# Substitutions in a minibinder against RelE

The target was the addiction module toxin RelE from Planctomycetaceae, possibly a single domain of it: MAQNAEGQSEGDETGESDGADGLVVKLHPFAIKEATKKLKNRGKRKHLLDLVDRLKHFGDQRELHDLRIQKVGSFYALKLKGGLLGKINLRIYFAHLLDRNEIVVLKVYKKEEENQIPRHIVLTVENRLEEYLEESALEQLIFDNEKEKGI

The starting design was a 90-residue minibinder: MLSREEKIKELEKYIEEAGEALRSAKEYGEGEEEFKETVEKILELVPPQHRERARRQFKKHLDWFVKDGTEEGLEMALEEFFLSVSRRFQ

Co-folded model of the target and the binder:
Amino acid sequence: MAQNAEGQSEGDETGESDGADGLVVKLHPFAIKEATKKLKNRGKRKHLLDLVDRLKHFGDQRELHDLRIQKVGSFYALKLKGGLLGKINLRIYFAHLLDRNEIVVLKVYKKEEENQIPRHIVLTVENRLEEYLEESALEQLIFDNEKEKGI
Amino acid sequence: MLSREEKIKELEKYIEEAGEALRSAKEYGEGEEEFKETVEKILELVPPQHRERARRQFKKHLDWFVKDGTEEGLEMALEEFFLSVSRRFQ
């Protein structure tokens, strides 16, 4: 008597979203440090990262209709207030790099005053963007000769 | 050839000098030339391929601080400059 005990796994080759339609989301090292410093709670940091990951759908209002995103010159501000973050009021500054199919998160700022973005914050974000473009161009060339995987 | 520790000490000195020059420019209308000279010394610690971007950013901060800047914003900017430059030291 031969009894086959096989686990029939079916239709699971898409268990992981391939992200085929999404932008690549990367974070500037200083933005990572800021998020860690401003959000001591691991659950809140994970929630922030999940929201940032949703930016892979930037430009698709159906995916991001509940997010408050403001254009600020050459970059954008994602405004996070209340909800899962409680009383914490954050601004996530990011750029959309069309020619690279990328979103780069450049700064995490715990709010001060509202309404207007302080000029020195704009200057900082612009500097980090220019720095990222200089460095990532070189790193991309080197990386293309090896593997992949970002953060 | 400076060691990493020596580069850090020089950078700390020049960042402090740049901040004082910016404060003098805002308060007394004097110090812009000192600021520019100090920036060029900082840029010697910056890899050549990054110097023009860094120079532009220093100039933008001079213009901003003199016109509309705050001490708190200046302190944040100086810390940002220090970290941005020093993270490349070997």

The site was mostly helical, running from target R119 to an acidic patch of E130, E131, E134 and E135, with target F30 alongside. Binder helix 3 lay along it from H50 to W64, while helix 4 met the target's H120, T124, R128, F30 and part of the acidic patch. All structures and binding effects here were computed, and none was measured.

## Trial 1: R53K+E80K+L83F

With R53K+E80K+L83F, predicted binding was far worse than for the starting design. No reliable pose emerged. Binder E80 had formed a salt bridge with target R128, so lysine may have turned attraction into repulsion, though the other substitutions could have contributed.

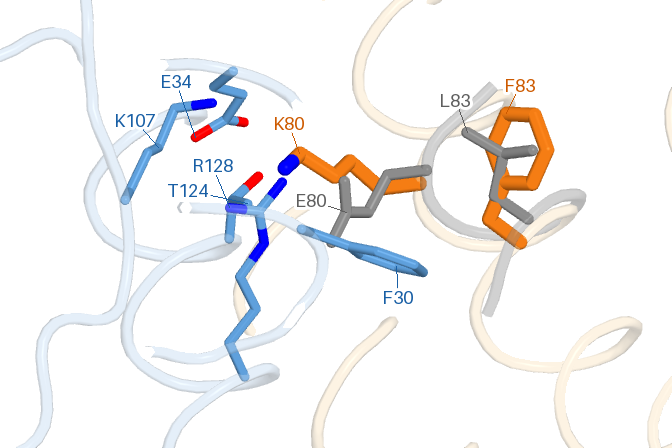
E80K and L83F overlaid on the earlier pose near target F30, T124 and R128, with old side chains gray, new ones orange and target residues blue. The close-ups each come from a single predicted structure, whose polar contacts are dashed; a bond that most other predictions lack is treated as absent in the text.

## Trial 2: R53H+R87L

The R53H+R87L complex was predicted to be looser than the starting one. Both binder arginines had paired with the acidic patch. H53 only rested against target E131, and L87 against target F30 and I142. Binder H50 also lost its hydrogen bond to target E134, and a new bridge there from binder R56 apparently did not compensate.

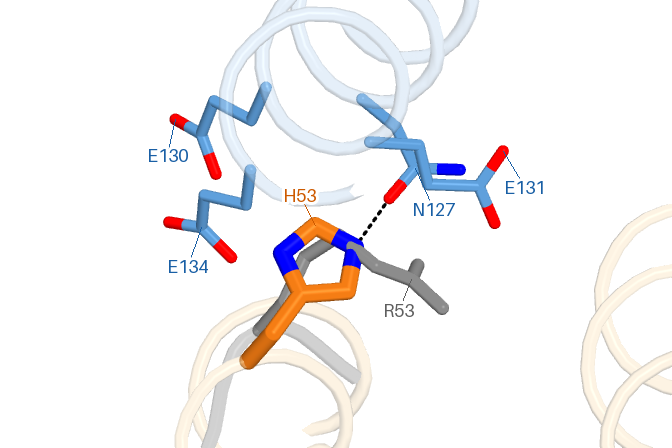
R53H beside target E130, E131 and E134.

## Trial 3: Q57K+W64M

Q57K+W64M greatly diminished predicted binding. The binder's placement became uncertain. Its Q57 had lain against target N127, and its W64 across target R119, H120 and L123, a surface that methionine may be too narrow to cover.

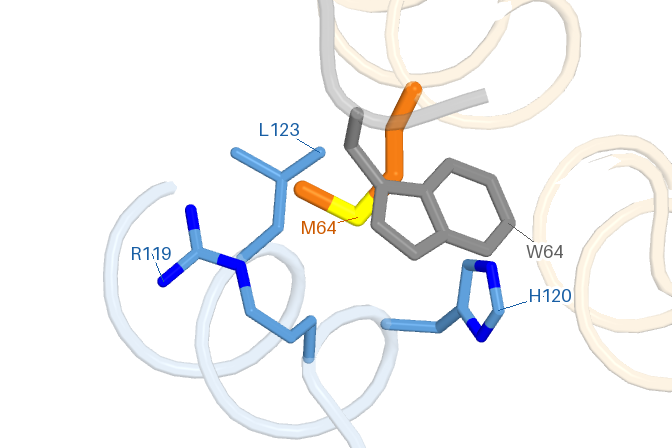
W64M beside target R119, H120 and L123.

## Trial 4: K60Y+L83Y+R87Y

For K60Y+L83Y+R87Y, the computed result was a large loss, with no dependable pose. Binder K60 had only grazed the target, but L83 and R87 both touched target F30. Tyrosines may have crowded that spot while removing R87's attraction to target E131 and E135.

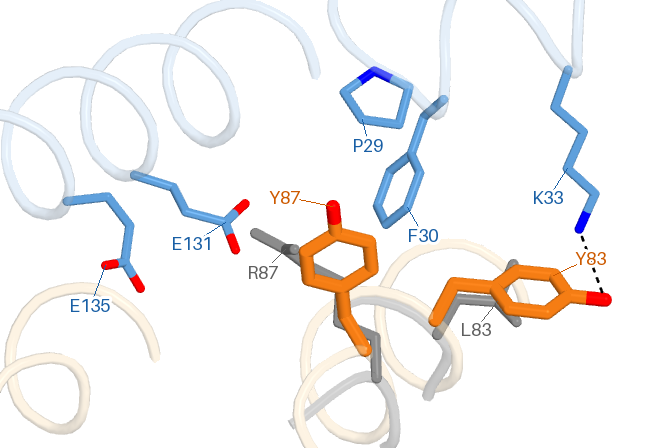
R87Y and L83Y near target F30, E131 and E135.

## Trial 5: S84Y+R87L

S84Y+R87L sent predicted binding sharply down. The complex could not be modelled confidently. R87L had retained a pose in trial 2, casting suspicion on the bulky tyrosine where binder S84 had hydrogen-bonded to target E131.

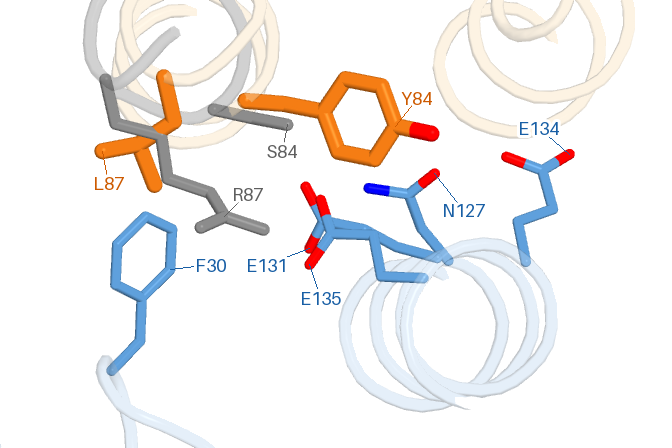
R87L and S84Y overlaid on the earlier pose near target F30, E131 and E135.

## Trial 6: Q57E+R87N

Incorporating Q57E+R87N greatly reduced expected affinity, leaving no credible pose. Binder Q57 had sat against target N127, and R87 had bridged to target E131 and E135. Adding negative charge and removing positive charge plausibly suited this acidic surface poorly.

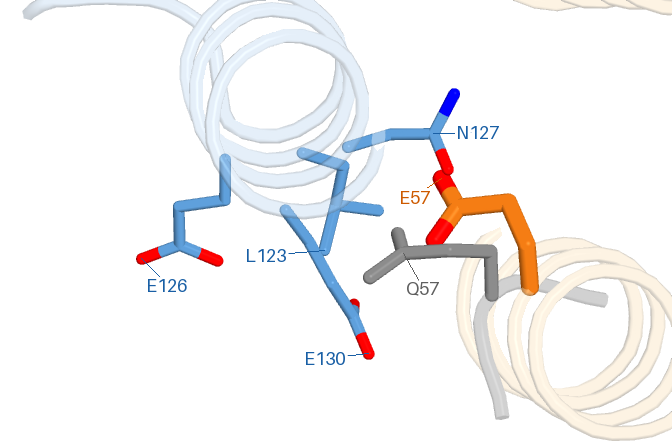
Q57E among target E126, N127 and E130.

## Trial 7: R53Q+G73L+R88I

With R53Q+G73L+R88I, the binder was predicted to bind far worse. No trustworthy pose remained. The substitutions removed the arginines that had bridged to target E134 and E135 and added bulk where binder G73 skimmed target H120. Their effects could not be separated.

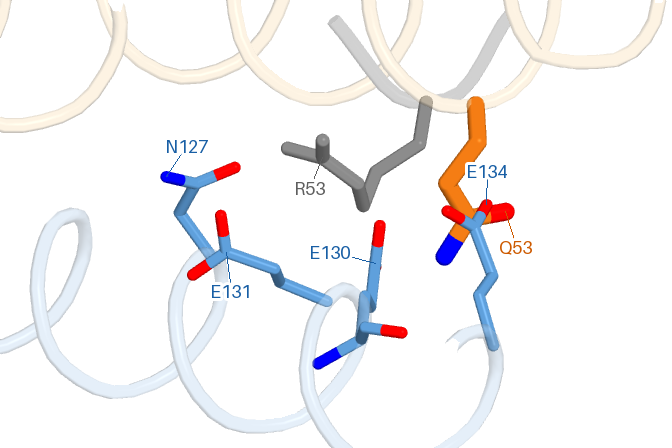
R53Q overlaid on the earlier pose near target E130, E131 and E134.

## Trial 8: R53M+E80D+S84A

The R53M+E80D+S84A complex was predicted to be about as tight as the starting one. Binder M53 kept arginine's packing without its salt bridge, while Q57 and K60 gained hydrogen bonds to target E130 and N127, and H50 lost its bond to E134. D80 still paired with target R128 but approached the like-charged target E34. A84 traded a hydrogen bond to target E131 for contact with target F30. Gains and losses may have cancelled, and the starting design stayed.

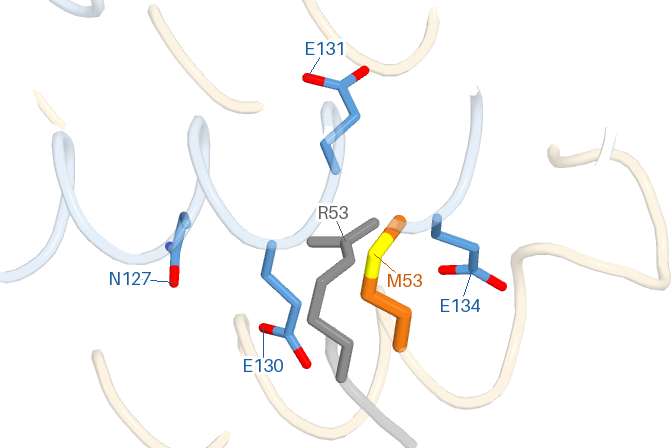
R53M beside target N127, E130, E131 and E134.

## Trial 9: R53M+R88F

R53M+R88F strongly diminished computed binding. No convincing pose was found. Since R53M had just been tolerated, the likelier cause was phenylalanine in the binder's end loop, where R88 had paired with target E135.

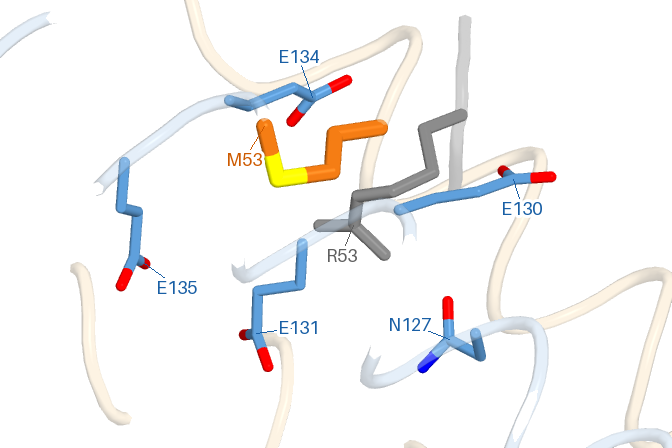
R53M overlaid on the earlier pose near target E130, E134 and E135.

## Trial 10: I8L+R53M

For I8L+R53M, the predicted result was a gain, making it the best design so far. Binder M53 packed along target E130, E131 and E134, suggesting that a long, flexible chain could serve here without a charge. Binder Q57 again gained a hydrogen bond to target E130. Position 8, in helix 1, had no lasting target contact before or after, so its share was unknown.

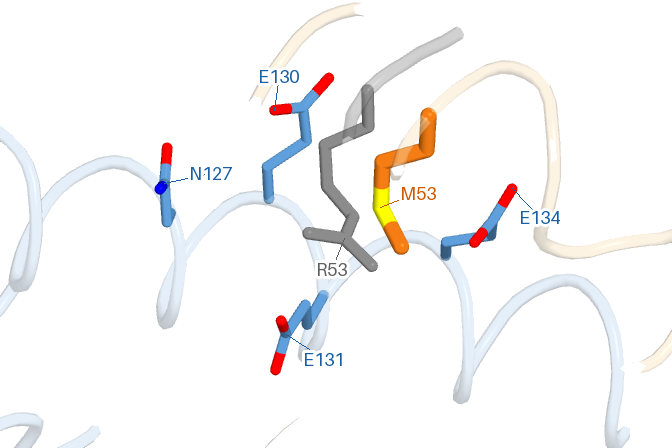
R53M alongside target E130, E131 and E134.

## Trial 11: H61Y+E72K+L83M

H61Y+E72K+L83M moved predicted binding up from trial 10, and all three were carried forward. Binder Y61 kept histidine's packing on target L123 and added hydrogen bonding to the side chain and backbone of target T124. K72 reached E112 in a target loop, forming a salt bridge where glutamate had made no stable contact. M83, like leucine, lay against target F30. The new polar contacts offered a plausible, though unisolated, explanation.

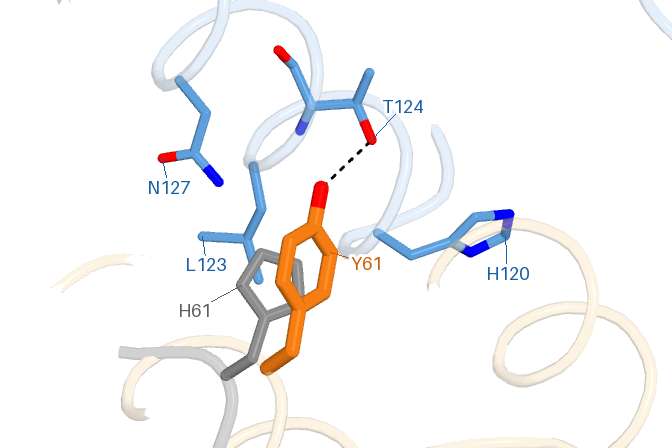
H61Y beside target L123 and T124.

## Trial 12: H50Y+M76K+R87N

Incorporating H50Y+M76K+R87N reduced expected affinity relative to trial 11. Binder Y50 packed against target E135 and L138, giving up histidine's hydrogen bond to E134. N87 still touched target F30 but lost the bridge to E135, and K76 stayed against target H120. Nonpolar contact seemed a poor exchange for the lost polar pairings.

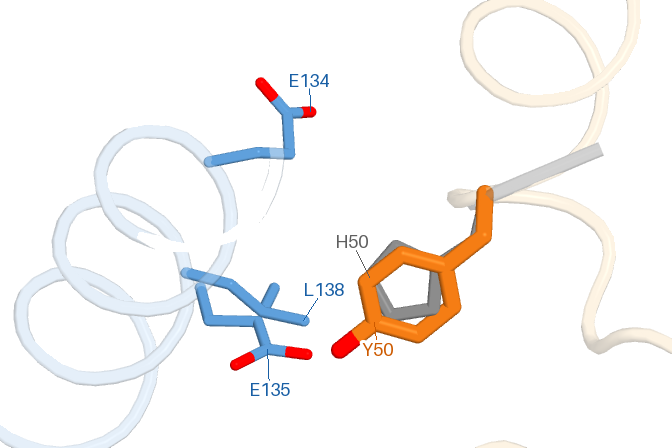
H50Y near target E134, E135 and L138.

## Trial 13: K60E+Y61N+K72L

With K60E+Y61N+K72L, predicted binding was far worse, and the pose was unresolved. In the best design so far, these binder positions had bonded to target N127, T124 and E112, respectively. Glutamate at 60 may also have been repelled by the target's nearby acids.

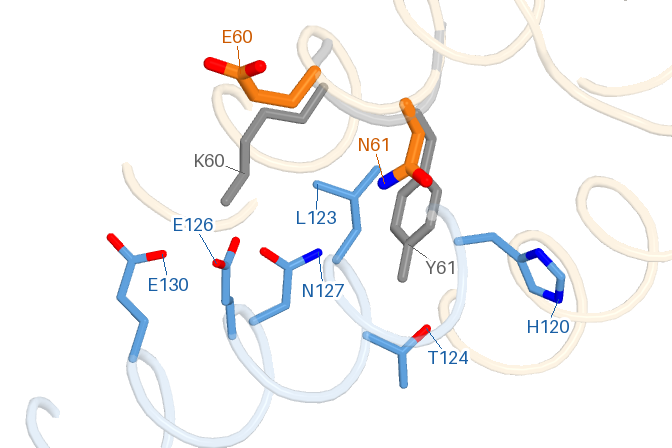
K60E and Y61N overlaid on the earlier pose near target T124, E126, N127 and E130.

## Trial 14: E80R+M83F+R88A

The E80R+M83F+R88A complex was predicted to be much looser, with no settled pose. As in trial 1, a positive residue replaced the partner of target R128, and phenylalanine took the position beside target F30. Alanine also removed binder R88's bridges to target E131, E134 and E135.

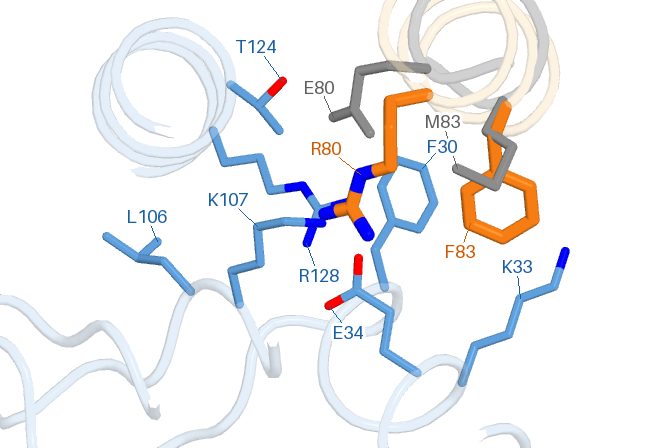
E80R and M83F overlaid on the earlier pose near target F30, T124 and R128.

## Trial 15: G73S+E80L

G73S+E80L severely diminished predicted binding. The binder could not be placed reliably. Leucine could not replace E80's salt bridge to target R128, consistent with a need for an acid there, although serine at 73, near target H120, was not tested separately.

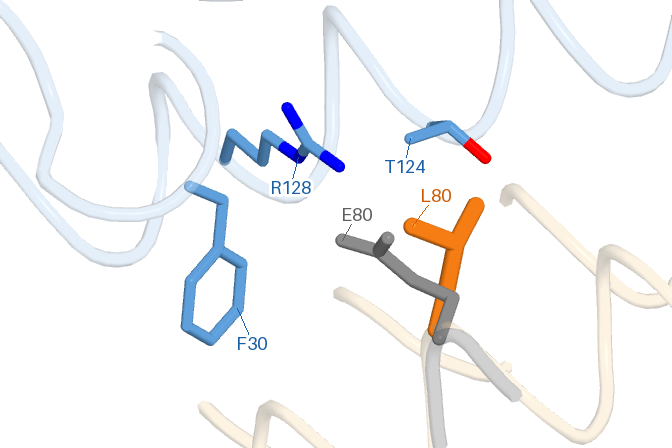
E80L overlaid on the earlier pose near target F30, T124 and R128.

## Trial 16: M76E+E80D+M83L

For M76E+E80D+M83L, the computed result was a loss relative to the best design so far. Yet binder E76 added a hydrogen bond to target H120, D80 kept its contacts with target T124 and R128, and L83 still met target F30. Only binder H50's packing on target E134 disappeared, so the contacts explained little.

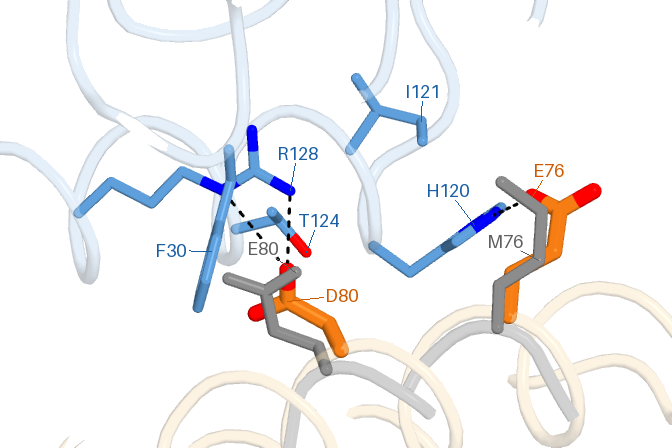
E80D and M76E near target H120, T124 and R128.

## Trial 17: Y61T+M76N

Y61T+M76N left predicted binding roughly flat, and the trial 11 design stayed. The short T61 lost tyrosine's contacts with target L123 and T124, while binder N76 added a hydrogen bond to target H120. One change may have offset the other.

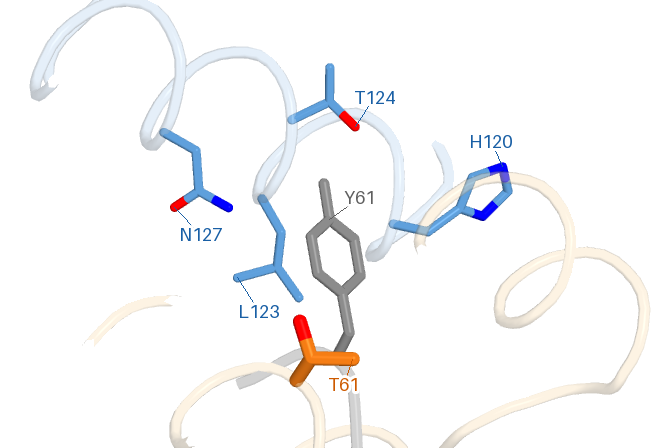
Y61T near target L123 and T124.

## Trial 18: E44A+M76E+F81M

Incorporating E44A+M76E+F81M boosted expected affinity over trial 11, and the substitutions were kept. Binder E76 exchanged methionine's packing on target H120 for a hydrogen bond. Binder H50 lost its packing on target E134, and Y61 its bond to the T124 backbone. Positions 44 and 81 had no lasting target contact but may have acted through the fold. M76E had also appeared in trial 16's loss, so it could not take the credit alone.

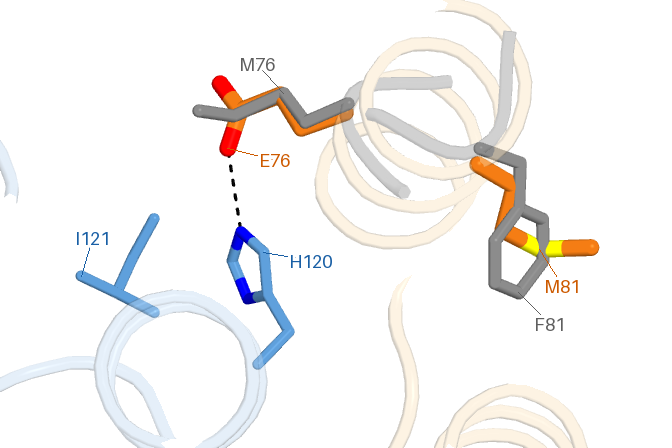
M76E and F81M with target H120 and I121.

## What the target wants

The best design overall carried I8L+E44A+R53M+H61Y+E72K+M76E+F81M+L83M and was predicted to bind far better than the start, with a confidently modelled interface.

Final sequence: MLSREEKLKELEKYIEEAGEALRSAKEYGEGEEEFKETVEKILALVPPQHREMARRQFKKYLDWFVKDGTEKGLEEALEEMFMSVSRRFQ

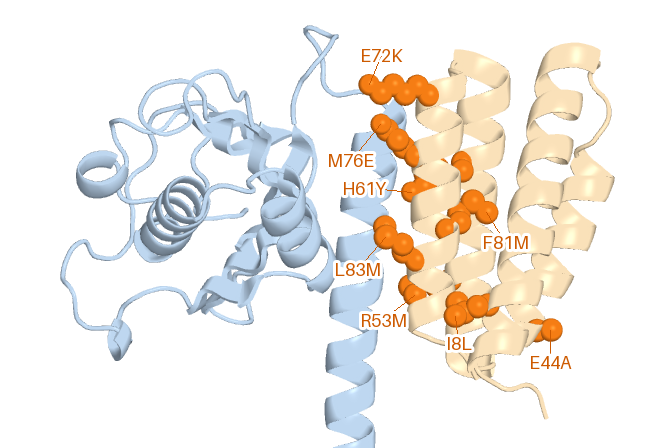
The whole final complex, with the target pale blue, the binder pale orange and side chains that differ from the start as orange spheres.

Because substitutions came in groups, these preferences are inferences. On binder helix 3, the predictions favor H50 and R56 facing target E134 and E130, methionine at 53 along the glutamate side chains, and hydrogen-bond donors at 57 and 60 near target N127. Aromatics at 61 and 64 covered the target's H120–T124 region, though Y61 was replaceable alongside M76N.

On helix 4 and the following loop, they favor lysine at 72 for target E112, a hydrogen-bonding residue at 76 for H120, and an acid, preferably glutamate, at 80 for R128. They also favor a flexible aliphatic chain at 83 against target F30, a small residue at 84, and arginines at 87 and 88 facing the acidic patch.

The changes to avoid are those that accompanied large predicted losses: removing the acid at 80, replacing R88 or W64, placing aromatics at 83 or 84, and adding acids at 57 or 60. Every variant lacking R87 also fared worse in the predictions.